The target is small ribosomal subunit protein bS6 from a Clostridiaceae bacterium.

Target sequence: MVMNKYETMYIISPTVDDEQGKALVEKFNNLISEHGELEKVEEWGRKKLAYEVQDQKEGYYVLLYFSANPEFPAELERNFKINENILKYLILNKED

Starting nanobody, numbered sequentially rather than by an antibody scheme: DVQLVESGGGLVQPGGSLRLSCAASGRTDSIKVTGWFRQAPGKEREFVVAIYRGGSTWDAVSLEGRFTISRDNAKNTVYLQINSLRPEDTAVYYCASSTESPLALVEEEGGYDYWGQGTLVTVSS

Structure prediction before any mutation:
């Protein structure tokens, strides 16, 4: 049973209200927990780490740290892609 | 140690395109992420786009996908393709790299240990 370490960042559309946004965060936390070990969740909100001024183009940023088998990231990516409220995402394999 | 040298800056017209290069030397096999930042006159330096060793990329949302990063491993060179240039893209563009790849720091200057000297891009108004 091989477990690799991953980090993922995804951005929720600013048009999503707080209740729907919270539900999305819970959805992905649960998906990861069902397929691996969710190690840490960081909700950065509407701020980006690199820029202090992001009023024009913002989203709700979520960063997750997890371990899972190497086949799981493809499933996670598919779940991000089909969700119209996810503006963008990246799944980084820390073993690369 | 890693050394980075940018090139390809110059004067361009609005709507044009430009490709910047970031040539790396030294311990290039230790690089896990390479990114581009820019600093417009009177503004703070801001993140543009980065590429990880595995090929994944991350760009600043505010830039609307006009900036594409790529890598030529044989030449130890990372490229920044800038399309649909606008006067507000006028800036000094910096290449930066790190031997660590925390995603939390991808958009932060502090996530990058090695920096080039910058190359000036001027878009006529």
């Amino acid at each position: 049973m091989v477990m690799n370490k991953y980090e993922t960042m995804y951005i929720i559309s600013p048009t999503v209200d707080d209740e729907q946004g919270k539900a999305l965060v819970e959805k992905f936390n649960n998906l990861i927990s069902e397929h691996g070990e969710l190690e840490k969740v960081e909700e950065w909100g509407r701020k980006k780490l690199a820029y202090e001024v992001q009023d024009q183009k913002e989203g709700y940023y979520v960063l997750l740290y997890f371990s899972a088998n190497p086949e799981f990231p493809a499933e996670l990516e598919r779940n991000f892609k089909i969700n119209e409220n996810i503006l963008k995402y990246l799944i980084l394999n820390k073993e690369d | 140690d890693v050394q980075l040298v940018e090139s390809g800056g110059g004067l361009v017209q609005p709507g044009g395109s430009l490709r910047l290069s970031c040539a790396a030397s030294g311990r290039t096999d230790s690089i896990k992420v390479t990114g581009w930042f820019r600093q417009a006159p009177g503004k703070e330096r801001e993140f543009v786009v980065a590429i990880y060793r595995g090929g994944s990329t991350w760009d600043a949302v505010s830039l609307e996908g006009r900036f594409t990063i790529s890598r030529d491993n044989a030449k130890n060179t990372v490229y920044l393709q800038i399309n649909s240039l606008r006067p507000e893209d006028t800036a000094v563009y910096y290449c930066a790299s790190s031997t660590e790849s925390p995603l939390a720091l991808v958009e932060e200057e502090g996530g990058y240990d090695y920096w080039g000297q910058g190359t000036l891009v001027t878009v006529s108004s």

Every structure and every effect on binding described here comes from computation, not from experiment.

Round 1 makes two swaps in the binder's CDR3, E107I/E108M, and predicted affinity is lower. Neither glutamate has a steady partner beforehand. Afterward I107 only grazes target E52 and M108 finds nothing, although binder V61 gains contact with target D55 and K57. The contacts do not explain the drop, and the starting design remains the parent sequence.

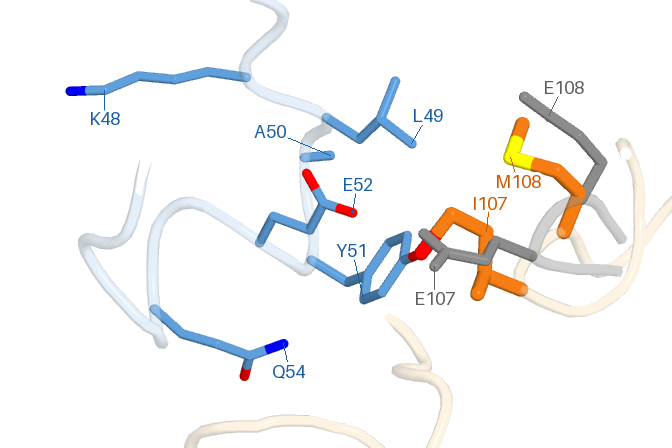
E107I/E108M near target residues K48 to E52, with old side chains in gray, new ones in orange and the target in blue. These views use one predicted model apiece and draw its polar contacts as dashes; a bond that most other predictions lack is treated as absent in the text.

Round 2 tries S56D/L103N, which is far less likely to bind, by the model, and is dropped. In CDR2, D56 lies against target L90 and L92. In CDR3, the original L103 nestles among target E7, T8, M9, L63 and L90, while N103 keeps only L63 and a hydrogen bond to E7. Both swaps put strongly polar groups on a largely hydrophobic surface, so either could be costly.

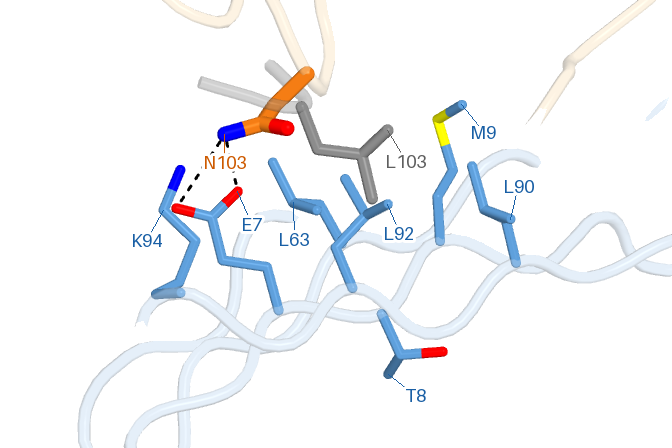
L103N among target E7, T8, M9, L63 and L90.

With Y52E/S101Y/L103G in round 3, predicted affinity is much lower, and the parent sequence stays. The old binder residues supply contact with target L90 and L92 (Y52), hydrogen bonds to target K94 (S101) and the hydrophobic contacts around target M9 (L103). The variant cannot be placed with confidence, so its contacts are unknown. Stripping away two hydrophobic side chains is a plausible cause.

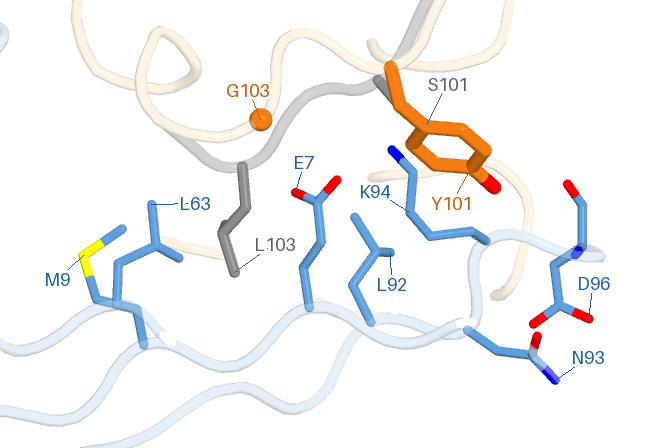
L103G and S101Y laid onto the earlier design's pose, near target E7, M9, L92 and K94.

Round 4 makes the single CDR3 swap A104R. The model finds it more likely to bind, and it becomes the parent sequence. Both alanine and arginine rest against target W44, so the contacts alone do not explain the gain. Arginine may cover more of the aromatic ring, and its charge may suit the nearby target E42.

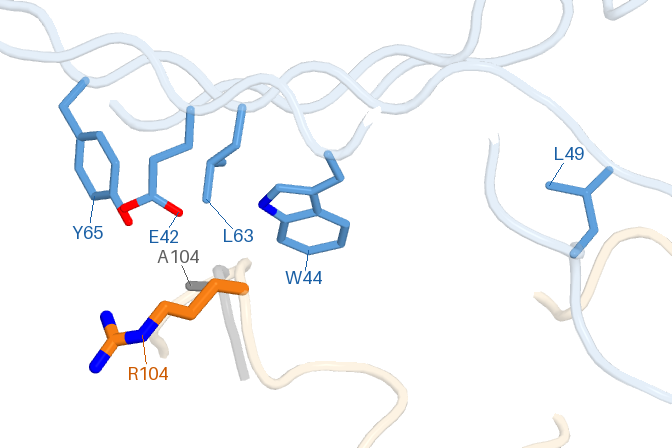
A104R beside target E42, W44 and L63.

In round 5, R53Y/P102F gives lower predicted affinity and is set aside. Binder R53 in CDR2 brushes target D96, whereas Y53 has no steady contact. F102 skims target E7 and K94 much as proline does, adding only a light touch on L92, and binder S101 loses a hydrogen bond to K94. The two new rings seem to add bulk without finding a surface to cover.

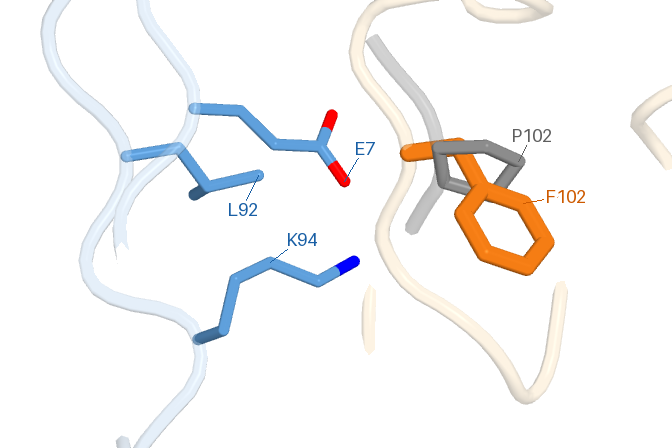
P102F near target E7, L92 and K94.

Round 6 brings Y52F/P102T, and predicted affinity is higher, so both swaps join the parent sequence. F52 covers target L90 and L92 as tyrosine does, without the hydroxyl. T102 turns a slight contact with target E7 into a hydrogen bond. Elsewhere, binder E64 gains a salt bridge to target K57, S101 loses a hydrogen bond to K94, and R104 leaves W44. The new bond to E7 is an appealing explanation, but the swaps are not tested separately here.

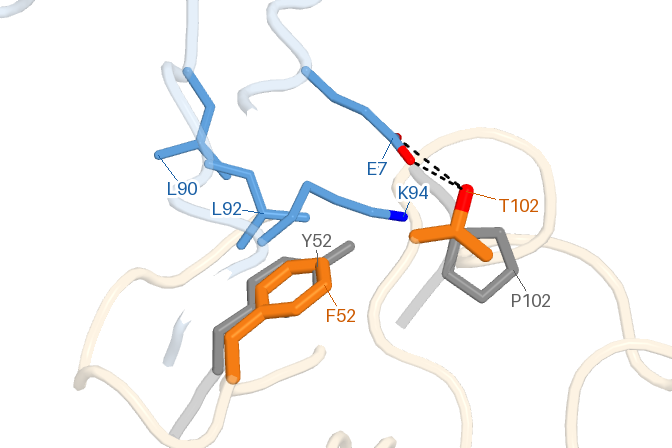
Y52F/P102T with target E7, L90, L92 and K94.

Round 7 tests S101D/T102L/R104N, which the model rates less likely to bind; the parent sequence is kept. D101 gains a salt bridge to target K94 and contact with L92, but L102 cannot hydrogen-bond to target E7. In the parent sequence, R104 now pairs with target E42 and leans on L63, despite the like charge of K40 nearby, whereas N104 merely rests on W44. The binder's E64 salt bridge also goes. These losses apparently outweigh the new ion pair.

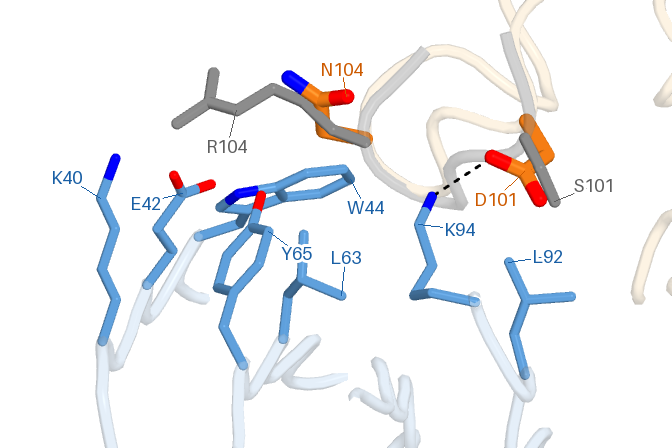
R104N and S101D with target E42, W44, L63 and K94.

For L103N/R104D in round 8, predicted affinity is far lower, and neither swap is kept. N103 hydrogen-bonds to target E7 and still meets M9, L63 and L92, but with a polar amide in place of a hydrocarbon. D104 lies against target W44, giving up the salt bridge to E42 and the contact with L63. Binder T102 also loses its bond to E7. Poorer hydrophobic burial and the reversed charge may both contribute.

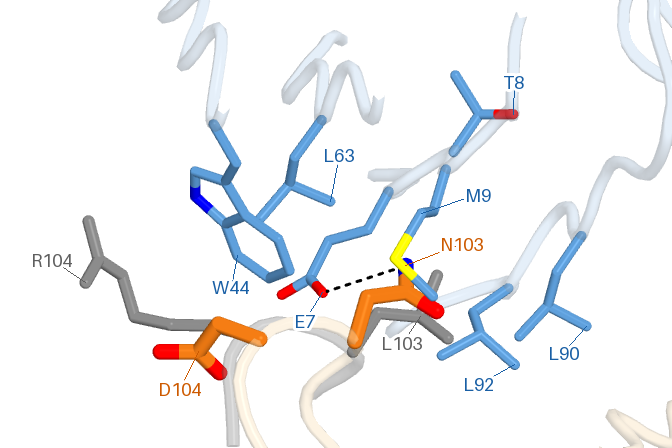
L103N/R104D among target E7, M9, W44 and L63.

Round 9 combines T57I/S101H/E108Y. By the model this design is more likely to bind, and it is the new parent sequence. Binder position 57 only grazes target L90, before and after. H101 keeps the backbone hydrogen bond to target K94 and spreads its ring across L92, K94 and D96. Y108 replaces an idle glutamate, lying against target W44 and hydrogen-bonding to K47. The two rings probably help by enlarging the interface, though their shares cannot be separated.

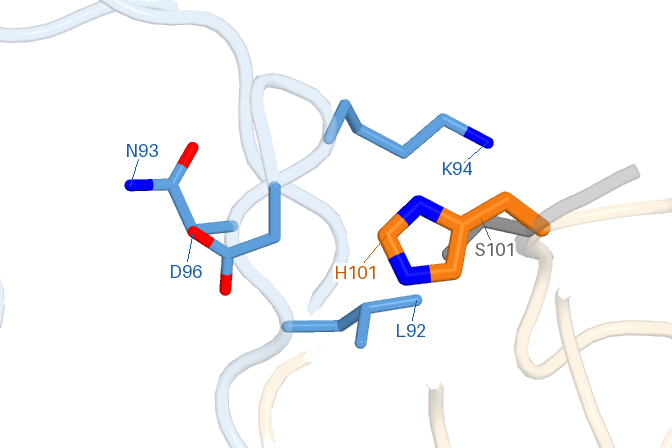
S101H beside target L92, N93, K94 and D96.

Round 10 makes F52Y/D59P in CDR2, lowering predicted affinity, so the parent sequence stands. Y52 meets the same target leucines as F52. P59 keeps the backbone hydrogen bond to target K88 but trades a salt bridge for simple contact. Binder H101 also slips off D96 and bonds to the backbone of target N93. The cost could lie in the restored hydroxyl, the lost charge or proline's constraint on the backbone.

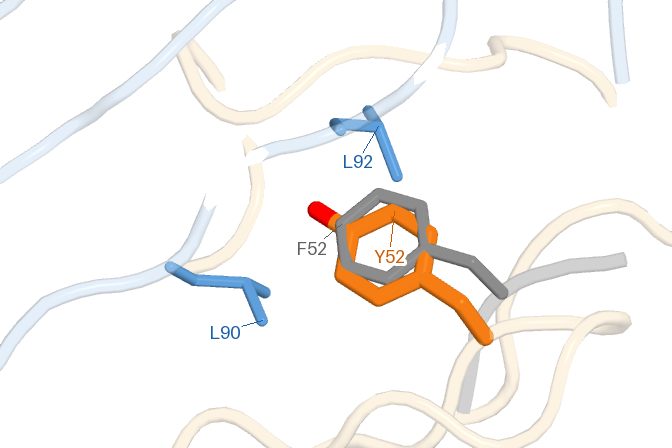
F52Y against target L90 and L92.

H101D stands alone in round 11, and the model makes it less likely to bind. D101 retains the backbone hydrogen bond to target K94 but loses histidine's contacts with L92, K94 and D96, and no salt bridge forms this time. Binder L103 also loses touch with target L90. Surface coverage seems to be worth more here than a negative charge, and the parent sequence keeps H101.

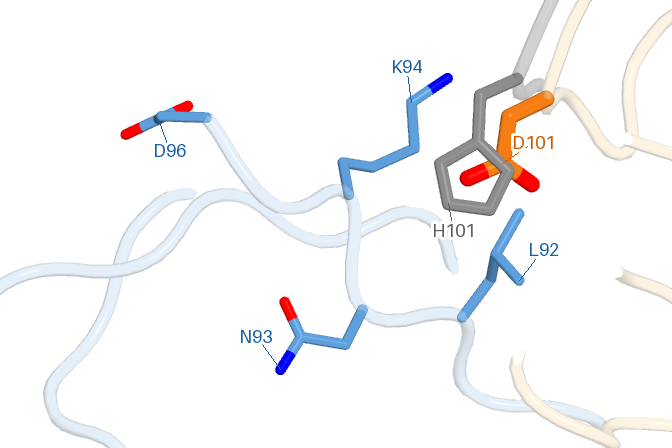
H101D next to target L92, K94 and D96.

Round 12 introduces R53G/D59T/L103F; predicted affinity is much lower, and the variant is discarded. G53 gives up a faint contact with target D96, and T59 loses the salt bridge to target K88. F103 still meets target M9, L90 and L92 and adds L63, but its side chain no longer lies against E7 and T8. A flat ring may fit less well than branched leucine, although the other two swaps could share the blame.

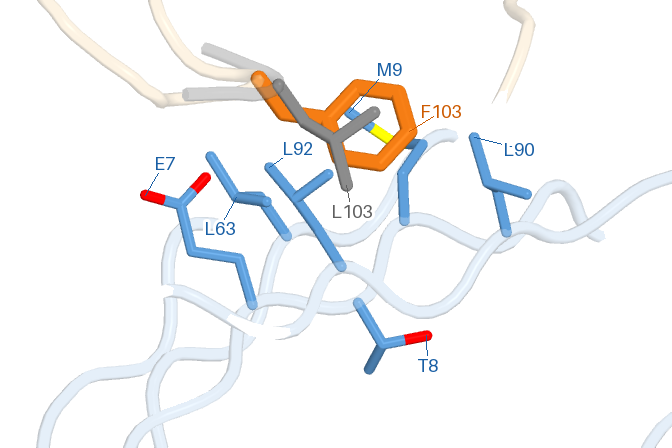
L103F among target E7, T8, M9, L63 and L90.

In round 13, I57Y/L103Y/Y108I is less likely to bind in the model, leaving the parent sequence unchanged. Y57 remains at the fringe of target L90. Y103 keeps M9 and L90 but reaches toward target W44 and L63, away from T8 and L92. I108 loses both the W44 contact and the hydrogen bond to target K47. New hydrogen bonds from binder K32 to target D96 and from binder R104 to target Y65 evidently do not compensate.

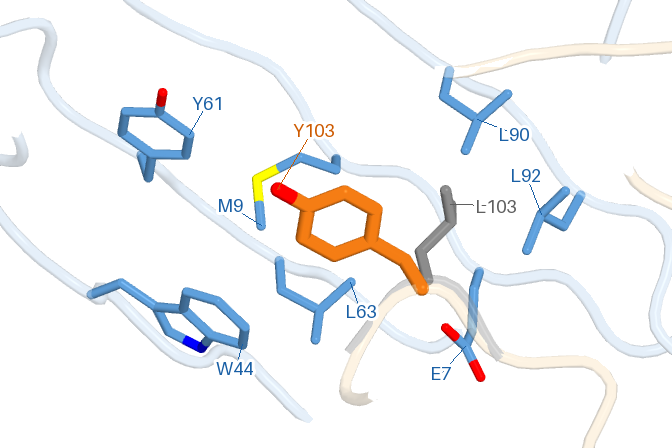
L103Y with target M9, W44, L63 and L90.

Round 14 makes the conservative swap D59E, and predicted affinity is about the same. E59 keeps the backbone hydrogen bond to target K88 but not the salt bridge. That particular ion pair therefore seems dispensable, at least while the residue stays acidic. The parent sequence retains D59.

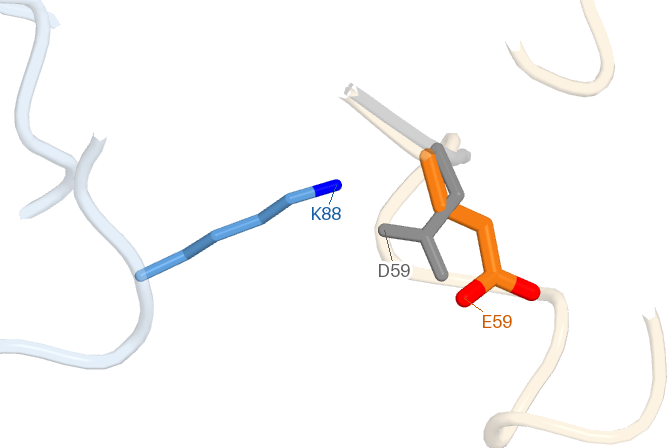
D59E beside target K88.

Round 15 tries S56I, for which predicted affinity is lower. Serine and isoleucine both touch target L90, but with I56 present, binder F52 loses its own contact with that leucine, while L103 picks up target L63. A side chain that branches close to the backbone may crowd its neighbor, so S56 stays.

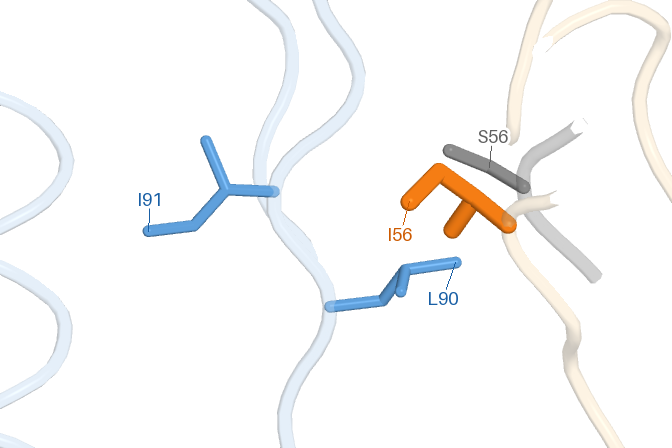
S56I next to target L90 and I91.

W58Q/L103H, in round 16, is far less likely to bind according to the model and is not carried forward. Binder W58 in CDR2 spans target M9, I11, K88, Y89 and L90, and L103 covers the adjoining surface. The variant has no reliable modelled position, so new contacts cannot be described. Making both hydrophobic residues more polar probably removes the core of the interface.

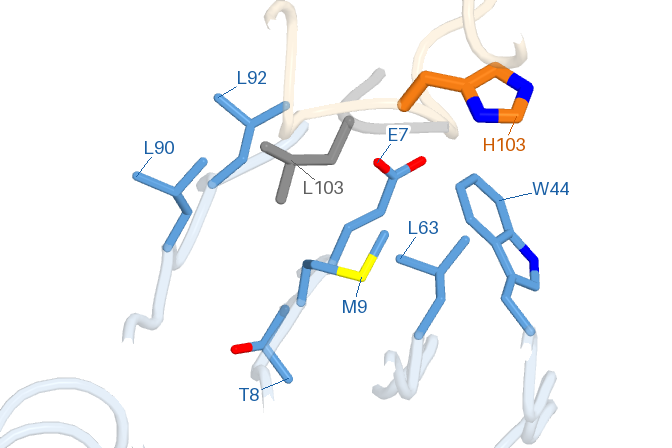
L103H near target E7, M9, L90 and L92.

Round 17 applies F52Y/R53N/L103R. Predicted affinity falls a long way, and the parent sequence is kept. Y52 still covers target L90 and L92, and N53 loses the light touch on D96. R103 leaves the hydrophobic patch to pair with target E7, close to the like charge of K94. The binder shifts: its L105 moves onto target M9, W44 and Y61, and its H101 lets go of L92 and K94. A salt bridge appears to be a poor substitute for leucine's fit.

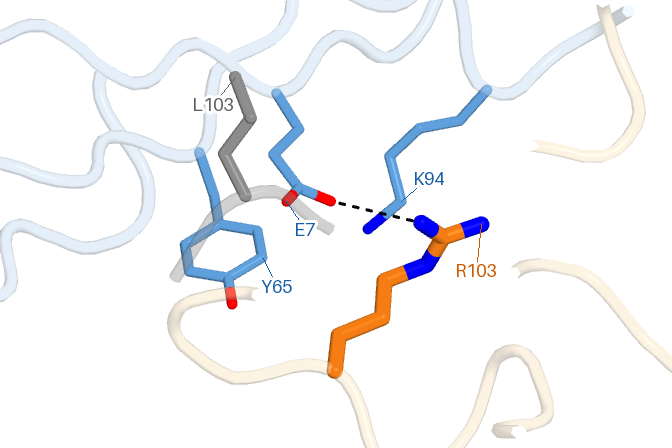
L103R near target E7, Y65 and K94, with the old binder laid onto the new pose.

With S56R in round 18, the model sees little change in the likelihood of binding, and the parent sequence keeps serine. R56 touches target L90 just as S56 does. Since isoleucine fares worse here, size alone is unlikely to be the problem; arginine's flexible chain may simply bend out of the way.

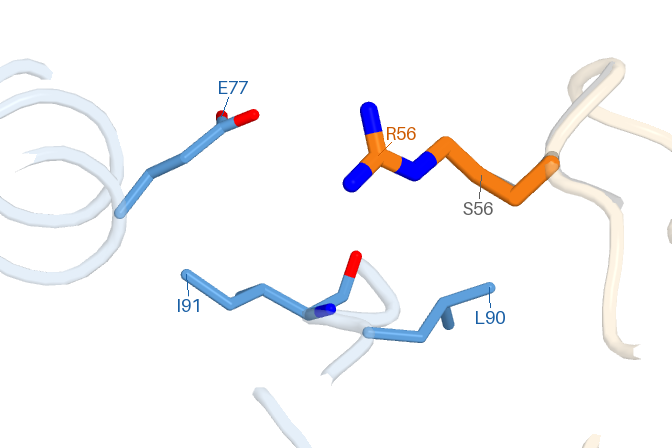
S56R near target E77, L90 and I91.

Round 19 pairs L103N/Y108N, giving far lower predicted affinity, and neither swap is adopted. N103 keeps the backbone hydrogen bond to target E7 and still meets M9, L90 and L92, but no longer rests against E7 and T8. N108 reaches neither W44 nor K47, and binder H101 loses its side-chain contact with target K94. As in rounds 2 and 8, touching the hydrophobic patch with an amide does not seem to be enough.

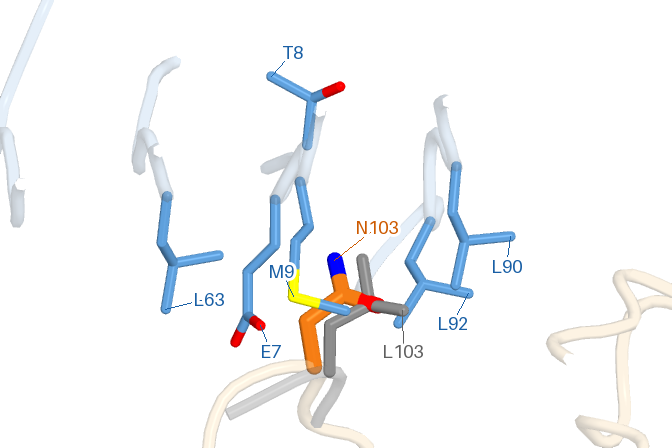
L103N against target E7, M9, L90 and L92.

The best design is the parent sequence from round 9, carrying Y52F/T57I/S101H/P102T/A104R/E108Y. Its predicted affinity is far higher than that of the starting nanobody, and its interface is modelled with confidence.

Final sequence: DVQLVESGGGLVQPGGSLRLSCAASGRTDSIKVTGWFRQAPGKEREFVVAIFRGGSIWDAVSLEGRFTISRDNAKNTVYLQINSLRPEDTAVYYCASSTEHTLRLVEYEGGYDYWGQGTLVTVSS

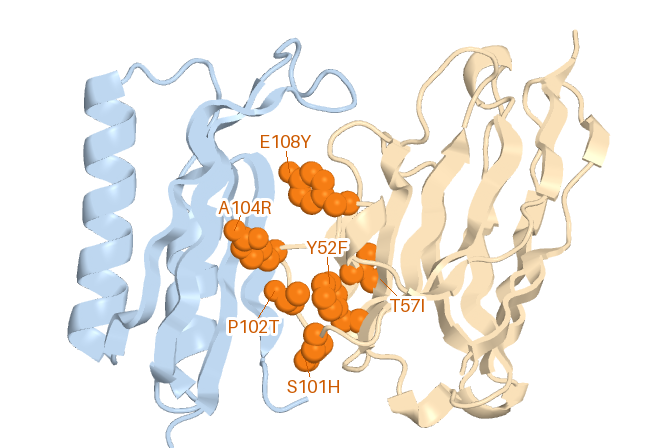
The whole final complex, with the target in pale blue, the binder in pale orange and side chains that differ from the start as orange spheres.

The predictions favor a binder that covers the hydrophobic face of the target's strands, around M9, I11, L90 and L92, with W58, F52 and L103. Leucine looks best suited to binder position 103: every design that replaces it has lower predicted affinity, usually much lower, although each carries other swaps too. The case for tryptophan at 58 rests mainly on its broad contacts.

Around that core, the model favors CDR3 side chains matched to their target neighbors: histidine at 101 lying over L92, K94 and D96, a small hydrogen-bond donor at 102 for E7, arginine at 104 for E42 and L63, and tyrosine at 108 for W44 and K47. Binder E107 also pairs with K47 in the final complex. Backbone hydrogen bonds from binder positions 59, 101 and 103 to target K88, K94 and E7 hold the loops in place, while framework residues E46, V61 and S62 meet the target loop from L49 to E52.

Binder position 56 tolerates serine or arginine, and 59 either acidic residue. The predictions argue against isoleucine at 56, aspartate at 101, giving up R104 or Y108, and above all a polar, charged or missing side chain at 103.